# Reading a minibinder interface on a Xanthomonas secreted protein

The target, a secreted Xanthomonas protein or possibly one domain of it, has this sequence: MVSSISGKKTRSLLFLVMAASVPSLGSAQSVQHAVNSRIISVAAGVRSLAFSANGKTVACYAVYANRSVAGPTLNSAVNYQVVSSSSSCRDQPYAVGYSVNFQPPSNKNMVFFRIDGAGRIAITEN

The starting design, a 73-residue minibinder, has this sequence: DMFQQIPASKLDADKIEDAIEKYVKENGLSDDVSLRFEYDDGYARIWIDYSDEVSDESVDELALLLNALVLAQ

Predicted starting complex, target first:
Amino acid sequence: MVSSISGKKTRSLLFLVMAASVPSLGSAQSVQHAVNSRIISVAAGVRSLAFSANGKTVACYAVYANRSVAGPTLNSAVNYQVVSSSSSCRDQPYAVGYSVNFQPPSNKNMVFFRIDGAGRIAITEN
Amino acid sequence: DMFQQIPASKLDADKIEDAIEKYVKENGLSDDVSLRFEYDDGYARIWIDYSDEVSDESVDELALLLNALVLAQ
């Protein structure tokens, strides 16, 4: 396995996971839980996967066919809109491929965003 | 990790994505590097996230490459 999940930048992503412990004061809606992710694509025509919360893009990832890369660390208290696109990452607007709404589980540590050959987004939780 | 910042209106993400992709393919790092963009207040923040498998030399080269790409925008 050539990819390392314990890399220096992965440690930076893990640093973001540890920072997710900050919002506990006064906000007891749900258990806040940091959920790591990976992005796995087989789509030749998809260039980006964008994550939005409250109508605002919070992160956009470059996507390449036949790659598995680290995705964002997500907050289980947040409902994200996740959008695949044939366009590279941009602030707005660009071609929208598929869109799904996703709230990460509060009891899992990893999710996989799987982009099929048509650009559809399937989400599996571990 | 590393990042650079640029006004979002000046960003040509295709050029940055293509250059980073070329580097990671040539160095066998395709699964070890993520390129992500964050947008705030009219700016884009361009992050390179990398795993522990990426050597310090490759990290330094990626930092120089990202800096050069942003300056060329």

The site combines target strand residues, including R47, C60, Y61, A62 and R67, with loop residues such as K8, K9, Y64 and S88 through D91. The binder's second strand pairs with the target backbone, L35 with A62 and F37 with C60. On the binder's first helix, D14, E17 and D18 form salt bridges with target R47, and E21 forms one with target R67.

All structures and binding changes here are computed predictions, not observations. Each candidate makes one substitution in the running best, initially the starting design, and is compared with it.

## 1. D31H

Binder D31 sits in a loop, lightly brushing target R38, R67, S68 and V69. What happens when histidine, a bulkier and mostly neutral ring, takes its place?

Result: The candidate ranks far worse and is set aside. H31 only grazes target R38 and S68, the binder shifts, and its S34 loses contact with target Y61. The larger side chain may unsettle the loop leading into the paired strand.

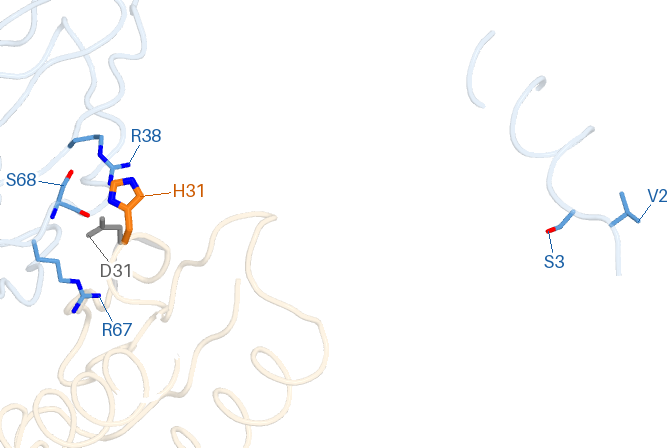
D31H near target R38, R67 and S68, with the old side chain in gray, the new one in orange and target residues in blue. Only one of the repeated predictions is pictured each time, with dashes for its possible hydrogen bonds; the text follows the consensus of the predictions, so the two can differ.

## 2. A13L

Binder A13, on the first helix, makes faint contact with target S88 and C89. How does the larger, hydrophobic leucine fare there?

Result: The predicted effect is strongly negative, and A13 stays. The candidate cannot be placed reliably on the target, so its contacts are unknown. One possibility is that the helix lies too close to the target loop to admit leucine.

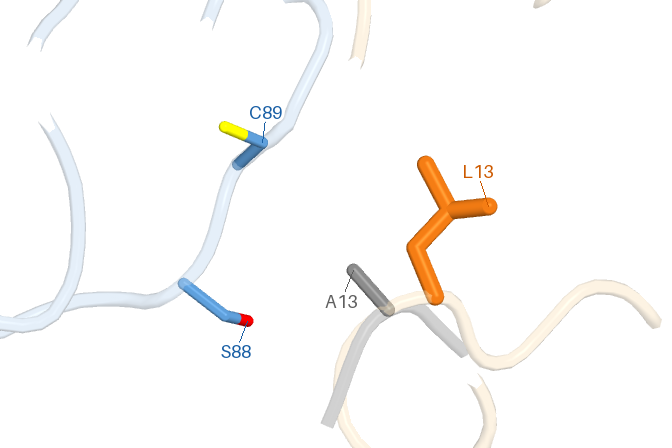
A13L beside target S88 and C89, with the variant laid onto the earlier design's pose.

## 3. D31E

Glutamate keeps the charge of binder D31 and adds a methylene group. What does that do in a loop that skims target R38 and R67 through V69?

Result: Predicted affinity falls sharply, so D31 remains. E31 retains only a faint contact with target S68. Negative charge alone is evidently not enough, and since histidine also fares poorly, the loop may depend on aspartate's compact shape.

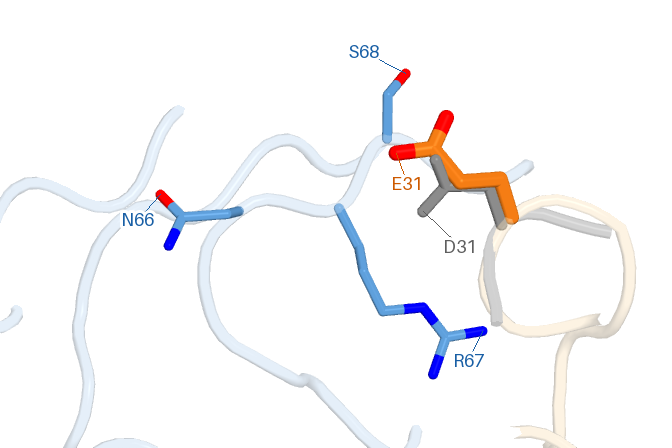
D31E near target N66, R67 and S68, with the old binder laid onto the new pose.

## 4. I48V

Binder I48 lies on the third strand and has no lasting contact with the target. Does shortening it by one carbon, to valine, matter?

Result: The candidate ranks worse and is dropped. V48 also stays clear of the target, while binder A8 gains a contact with target D91. These contacts do not explain the decline, which might reflect looser packing within the binder.

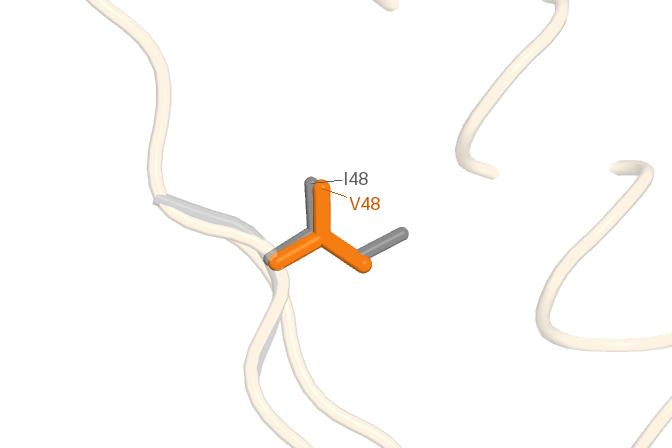
I48V, with the old binder laid onto the new pose and no target residue close enough to draw.

## 5. Y39F

Binder Y39, on the second strand, rests against target R90 and D91 and hydrogen-bonds to the backbone of R90. What follows when phenylalanine keeps the ring but removes the hydroxyl?

Result: Predicted affinity rises, and this candidate becomes the running best. The pose shifts and the hydrogen bond disappears, while F39 lies against target C89 as well as R90 and D91. A hydroxyl must give up water to enter an interface, and here its hydrogen bond may not repay that cost.

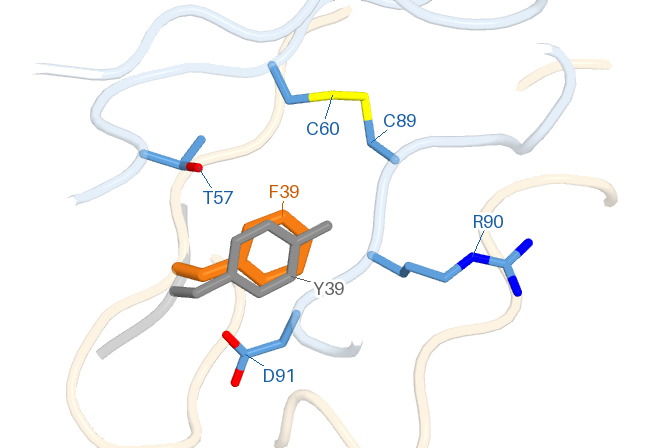
Y39F among target T57, C60, C89, R90 and D91.

## 6. S30E

Binder S30, in a loop, leans on target R67 and hydrogen-bonds to it through its own backbone. How does a negatively charged glutamate do beside this arginine?

Result: The predicted effect is large and negative, and S30 is kept. E30 makes the same contacts with R67 without adding a salt bridge, and binder E17 loses its packing against target Y64. The cause is unclear, though a longer side chain may strain the loop.

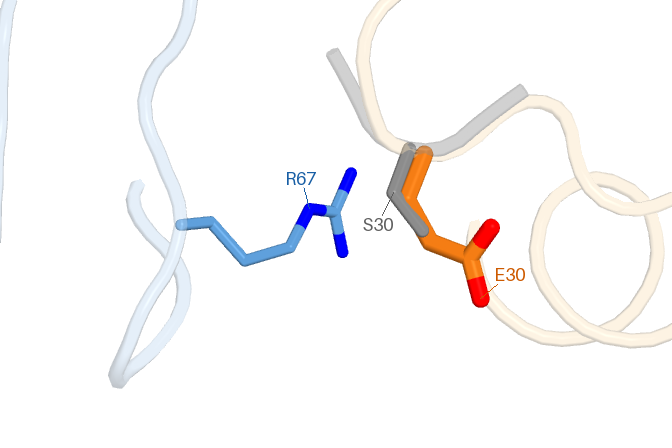
S30E next to target R67.

## 7. F3L

Binder F3, on the first strand, sits against V2 and S4 near the target's N-terminus. Leucine is also hydrophobic, but smaller and not aromatic. What does the exchange do?

Result: Predicted affinity falls, and the substitution is not kept. L3 makes no persistent contact with the target, suggesting that the broad ring supplies a surface that leucine cannot.

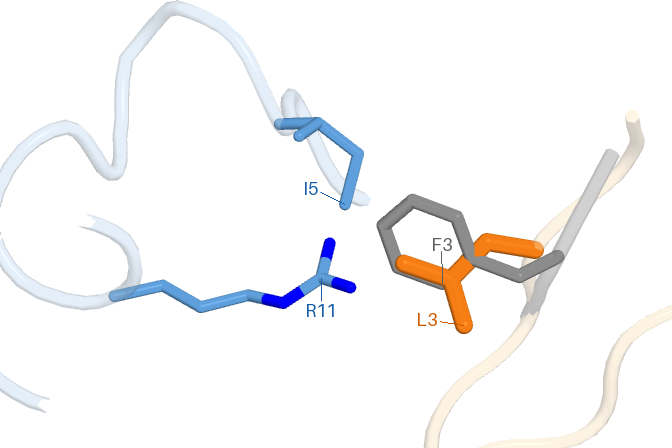
F3L near target I5 and R11, with the old binder laid onto the new pose.

## 8. F3E

What if binder F3, with its ring against target V2 and S4, becomes a charged glutamate?

Result: This candidate ranks far worse, leaving F3 in place. E3 has no lasting target contact, and the binder moves. Both replacements lose the ring's contacts, and the steeper decline here suggests that hydrophobic character also matters.

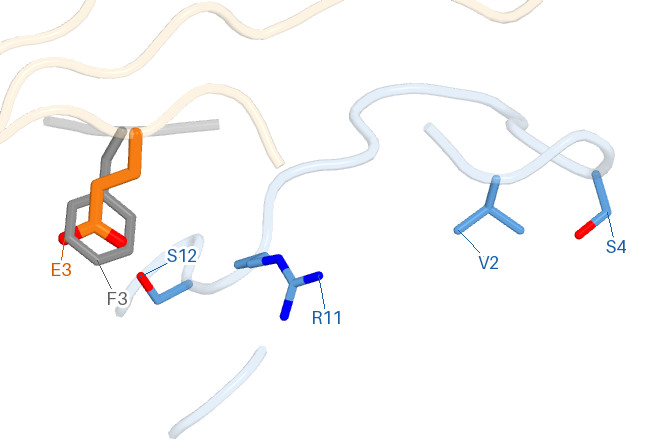
F3E near target V2, S4, R11 and S12.

## 9. V24D

Binder V24, on the first helix, just reaches target R67. What is the effect of aspartate, similar in size but opposite to arginine in charge?

Result: The predicted effect is strongly negative, so V24 stays. No dependable pose emerges from which to read contacts. Aspartate is a poor helix former, and it may also put charge where the binder needs hydrophobic packing.

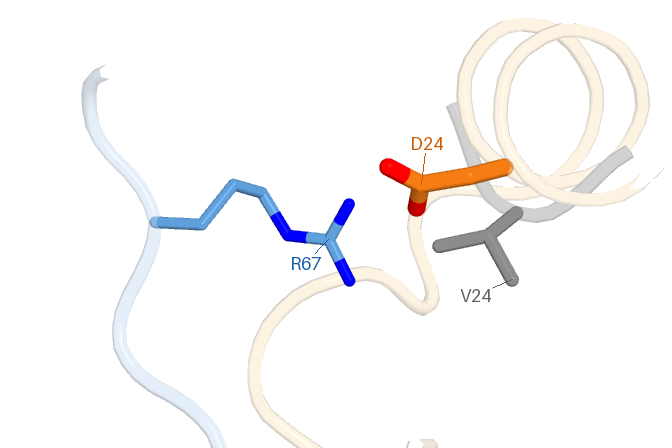
V24D near target R67, with the variant laid onto the earlier design's pose.

## 10. E17S

Binder E17, on the first helix, forms a salt bridge with target R47, lies against A62, Y64 and S88, and hydrogen-bonds to Y64 through its backbone. How does a small, neutral serine compare?

Result: The candidate ranks better and becomes the running best, carrying both Y39F and E17S. S17 keeps the backbone hydrogen bond and the packing with Y64 but gives up the rest. With binder D14 and D18 already serving R47, another acid may cost more in crowding and lost hydration than it returns.

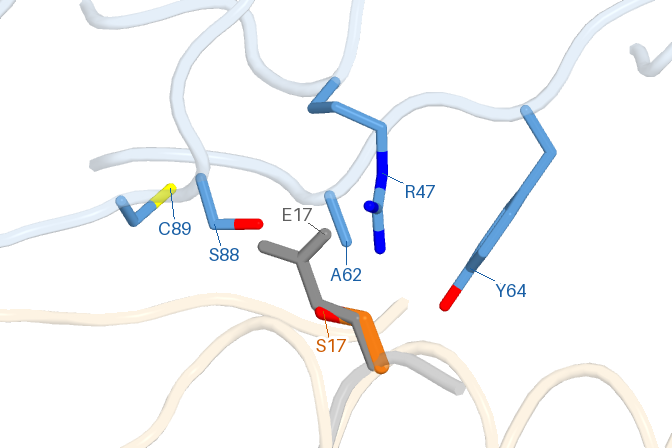
E17S among target R47, A62, Y64, S88 and C89.

## 11. D1S

Binder D1 forms a salt bridge with target K9 in the starting design, but in the running best it only brushes G7, K8 and K9. What happens when serine removes its side-chain charge?

Result: Predicted affinity rises, and D1S joins Y39F and E17S in the running best. S1 has no consistent contact with the target, so no new interaction accounts for the gain. The acid, at least, appears dispensable.

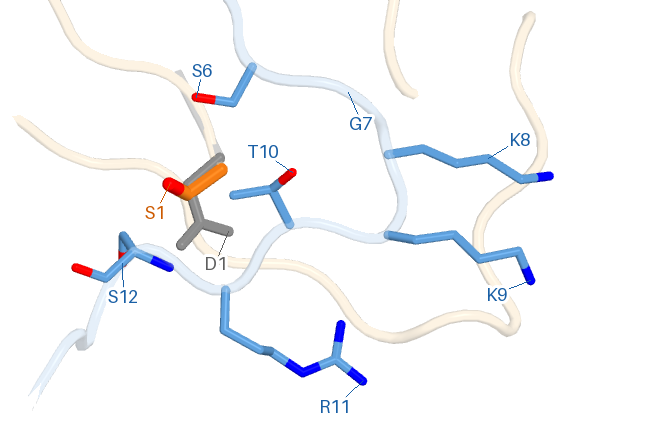
D1S near target residues S6 through S12.

## 12. Q5V

Binder Q5, on the first strand, makes no regular contact with the target. Valine is hydrophobic and generally suits strands. Does it make a difference?

Result: The predicted effect is about neutral, and the running best keeps Q5. V5 does not engage the target either, which probably explains why the two are interchangeable.

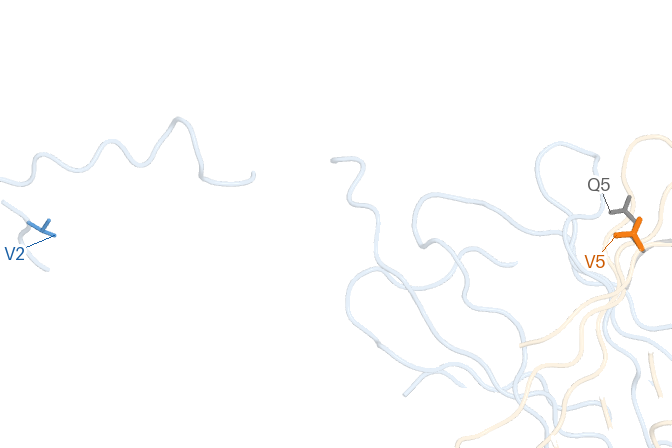
Q5V near target V2.

## 13. K25E

Binder K25, on the first helix, has no sustained contact with the target. What comes of reversing its charge with glutamate?

Result: The candidate ranks about the same and is not carried forward. E25 does form a salt bridge with target R67. Exposed ion pairs compete with water, which may be why this one brings no clear predicted benefit.

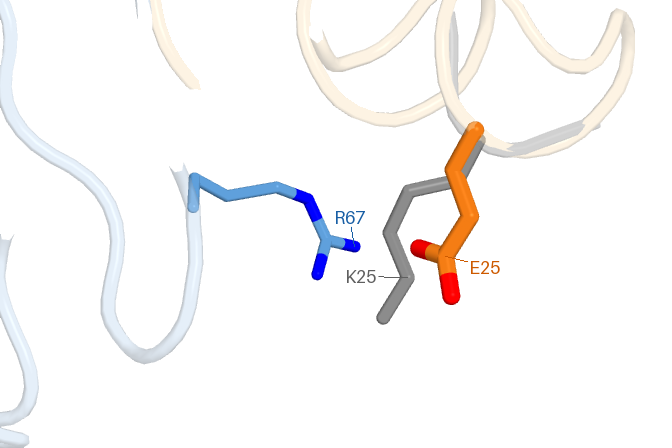
K25E beside target R67.

## 14. A13T

Binder A13 still lightly touches target S88 and C89. How does threonine, with a branched side chain and a hydroxyl, fare at this position?

Result: Predicted affinity falls steeply, and alanine is retained. T13 hydrogen-bonds to target S88 and the backbone of C89, and also rests on C89. The pose shifts, however: binder D31 gains a hydrogen bond to the backbone of target S68, while binder A8 and S17 lose their packing against target D91 and Y64, respectively. Together with the leucine result, this suggests that extra bulk here displaces the helix.

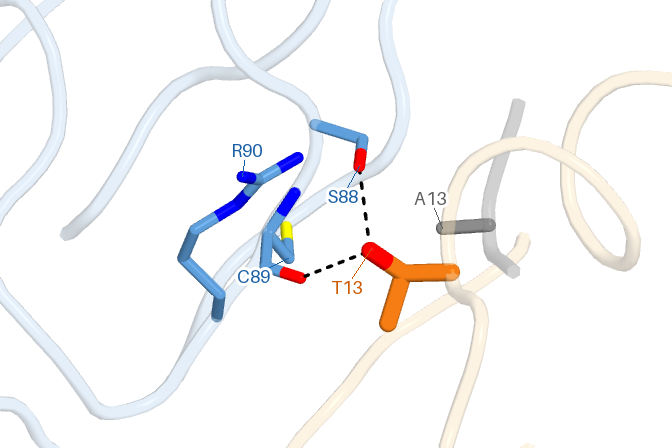
A13T beside target S88, C89 and R90.

## 15. D56E

Binder D56, on the second helix, starts out in a salt bridge with target K8 but only grazes it in the running best. What does the longer reach of glutamate do?

Result: Predicted affinity is essentially unchanged, and D56 stays. E56 makes no stable target contact, so this position probably contributes little in the current pose.

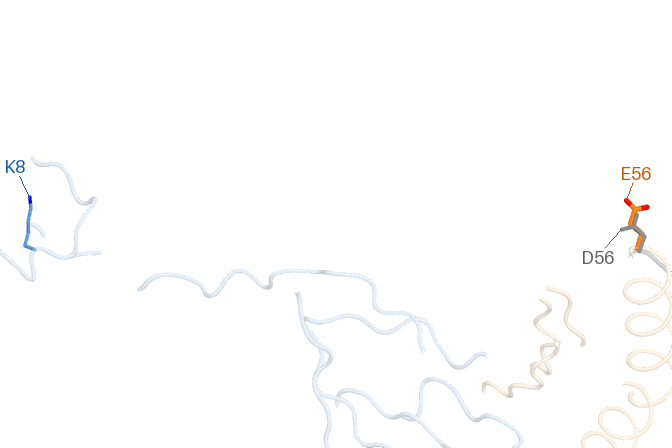
D56E near target K8.

## 16. F39Y

Binder F39 lies against target C89, R90 and D91. What does tyrosine's hydroxyl do there now that the binder carries S17 and S1?

Result: The candidate ranks worse, so F39 is kept. Y39 preserves the packing and adds hydrogen bonds to the backbone of target C89 and R90. The comparison favors phenylalanine in both backgrounds, supporting the inference that the hydroxyl costs more than its bonds return.

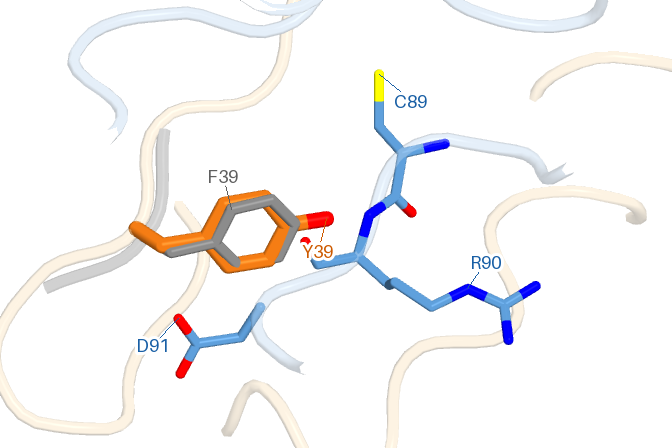
F39Y against target C89, R90 and D91.

## The final design

The best design overall carries D1S, E17S and Y39F. It ranks far better than the start, and its interface is predicted with confidence.

Its sequence is: SMFQQIPASKLDADKISDAIEKYVKENGLSDDVSLRFEFDDGYARIWIDYSDEVSDESVDELALLLNALVLAQ

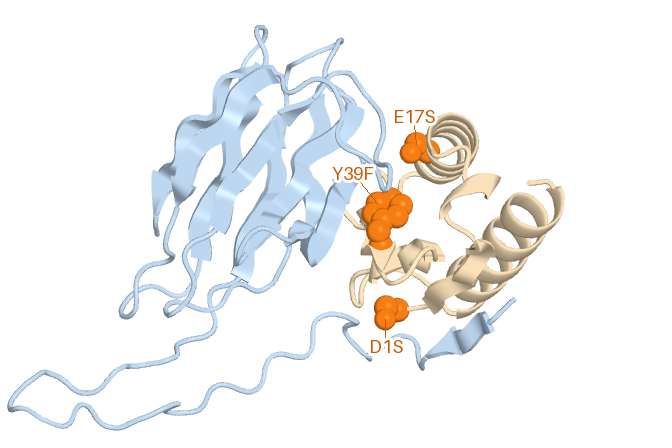
The whole final complex, with the target in pale blue, the binder in pale orange and side chains that differ from the start as orange spheres.

## What this target wants from a binder

The predictions favor a strand paired with the target backbone, with binder L35 and F37 meeting target A62 and C60, and binder S34 and R36 lying against target Y61. Acids at binder positions 14 and 18 pair with target R47, E21 with target R67, and D40 with target K56, while binder A8 and Y50 touch target D91 and K8. These positions are never varied, so their individual worth is untested.

Among the tested positions, the predictions favor phenylalanine at 39, against target C89 through D91, and a small, neutral serine at 17, beside target Y64. They also favor serine at 1, the aromatic ring at 3, alanine at 13, and the original S30 and D31 in the loop near target R67. V24 and I48 are best left alone, possibly because they support the binder's fold, whereas positions 5, 25 and 56 tolerate the substitutions tried.

The predictions argue against added bulk at 13, 30 or 31, a hydroxyl on the ring at 39, and acids placed simply because a target arginine is near. On this surface, an extra hydrogen bond or salt bridge does not by itself raise predicted affinity.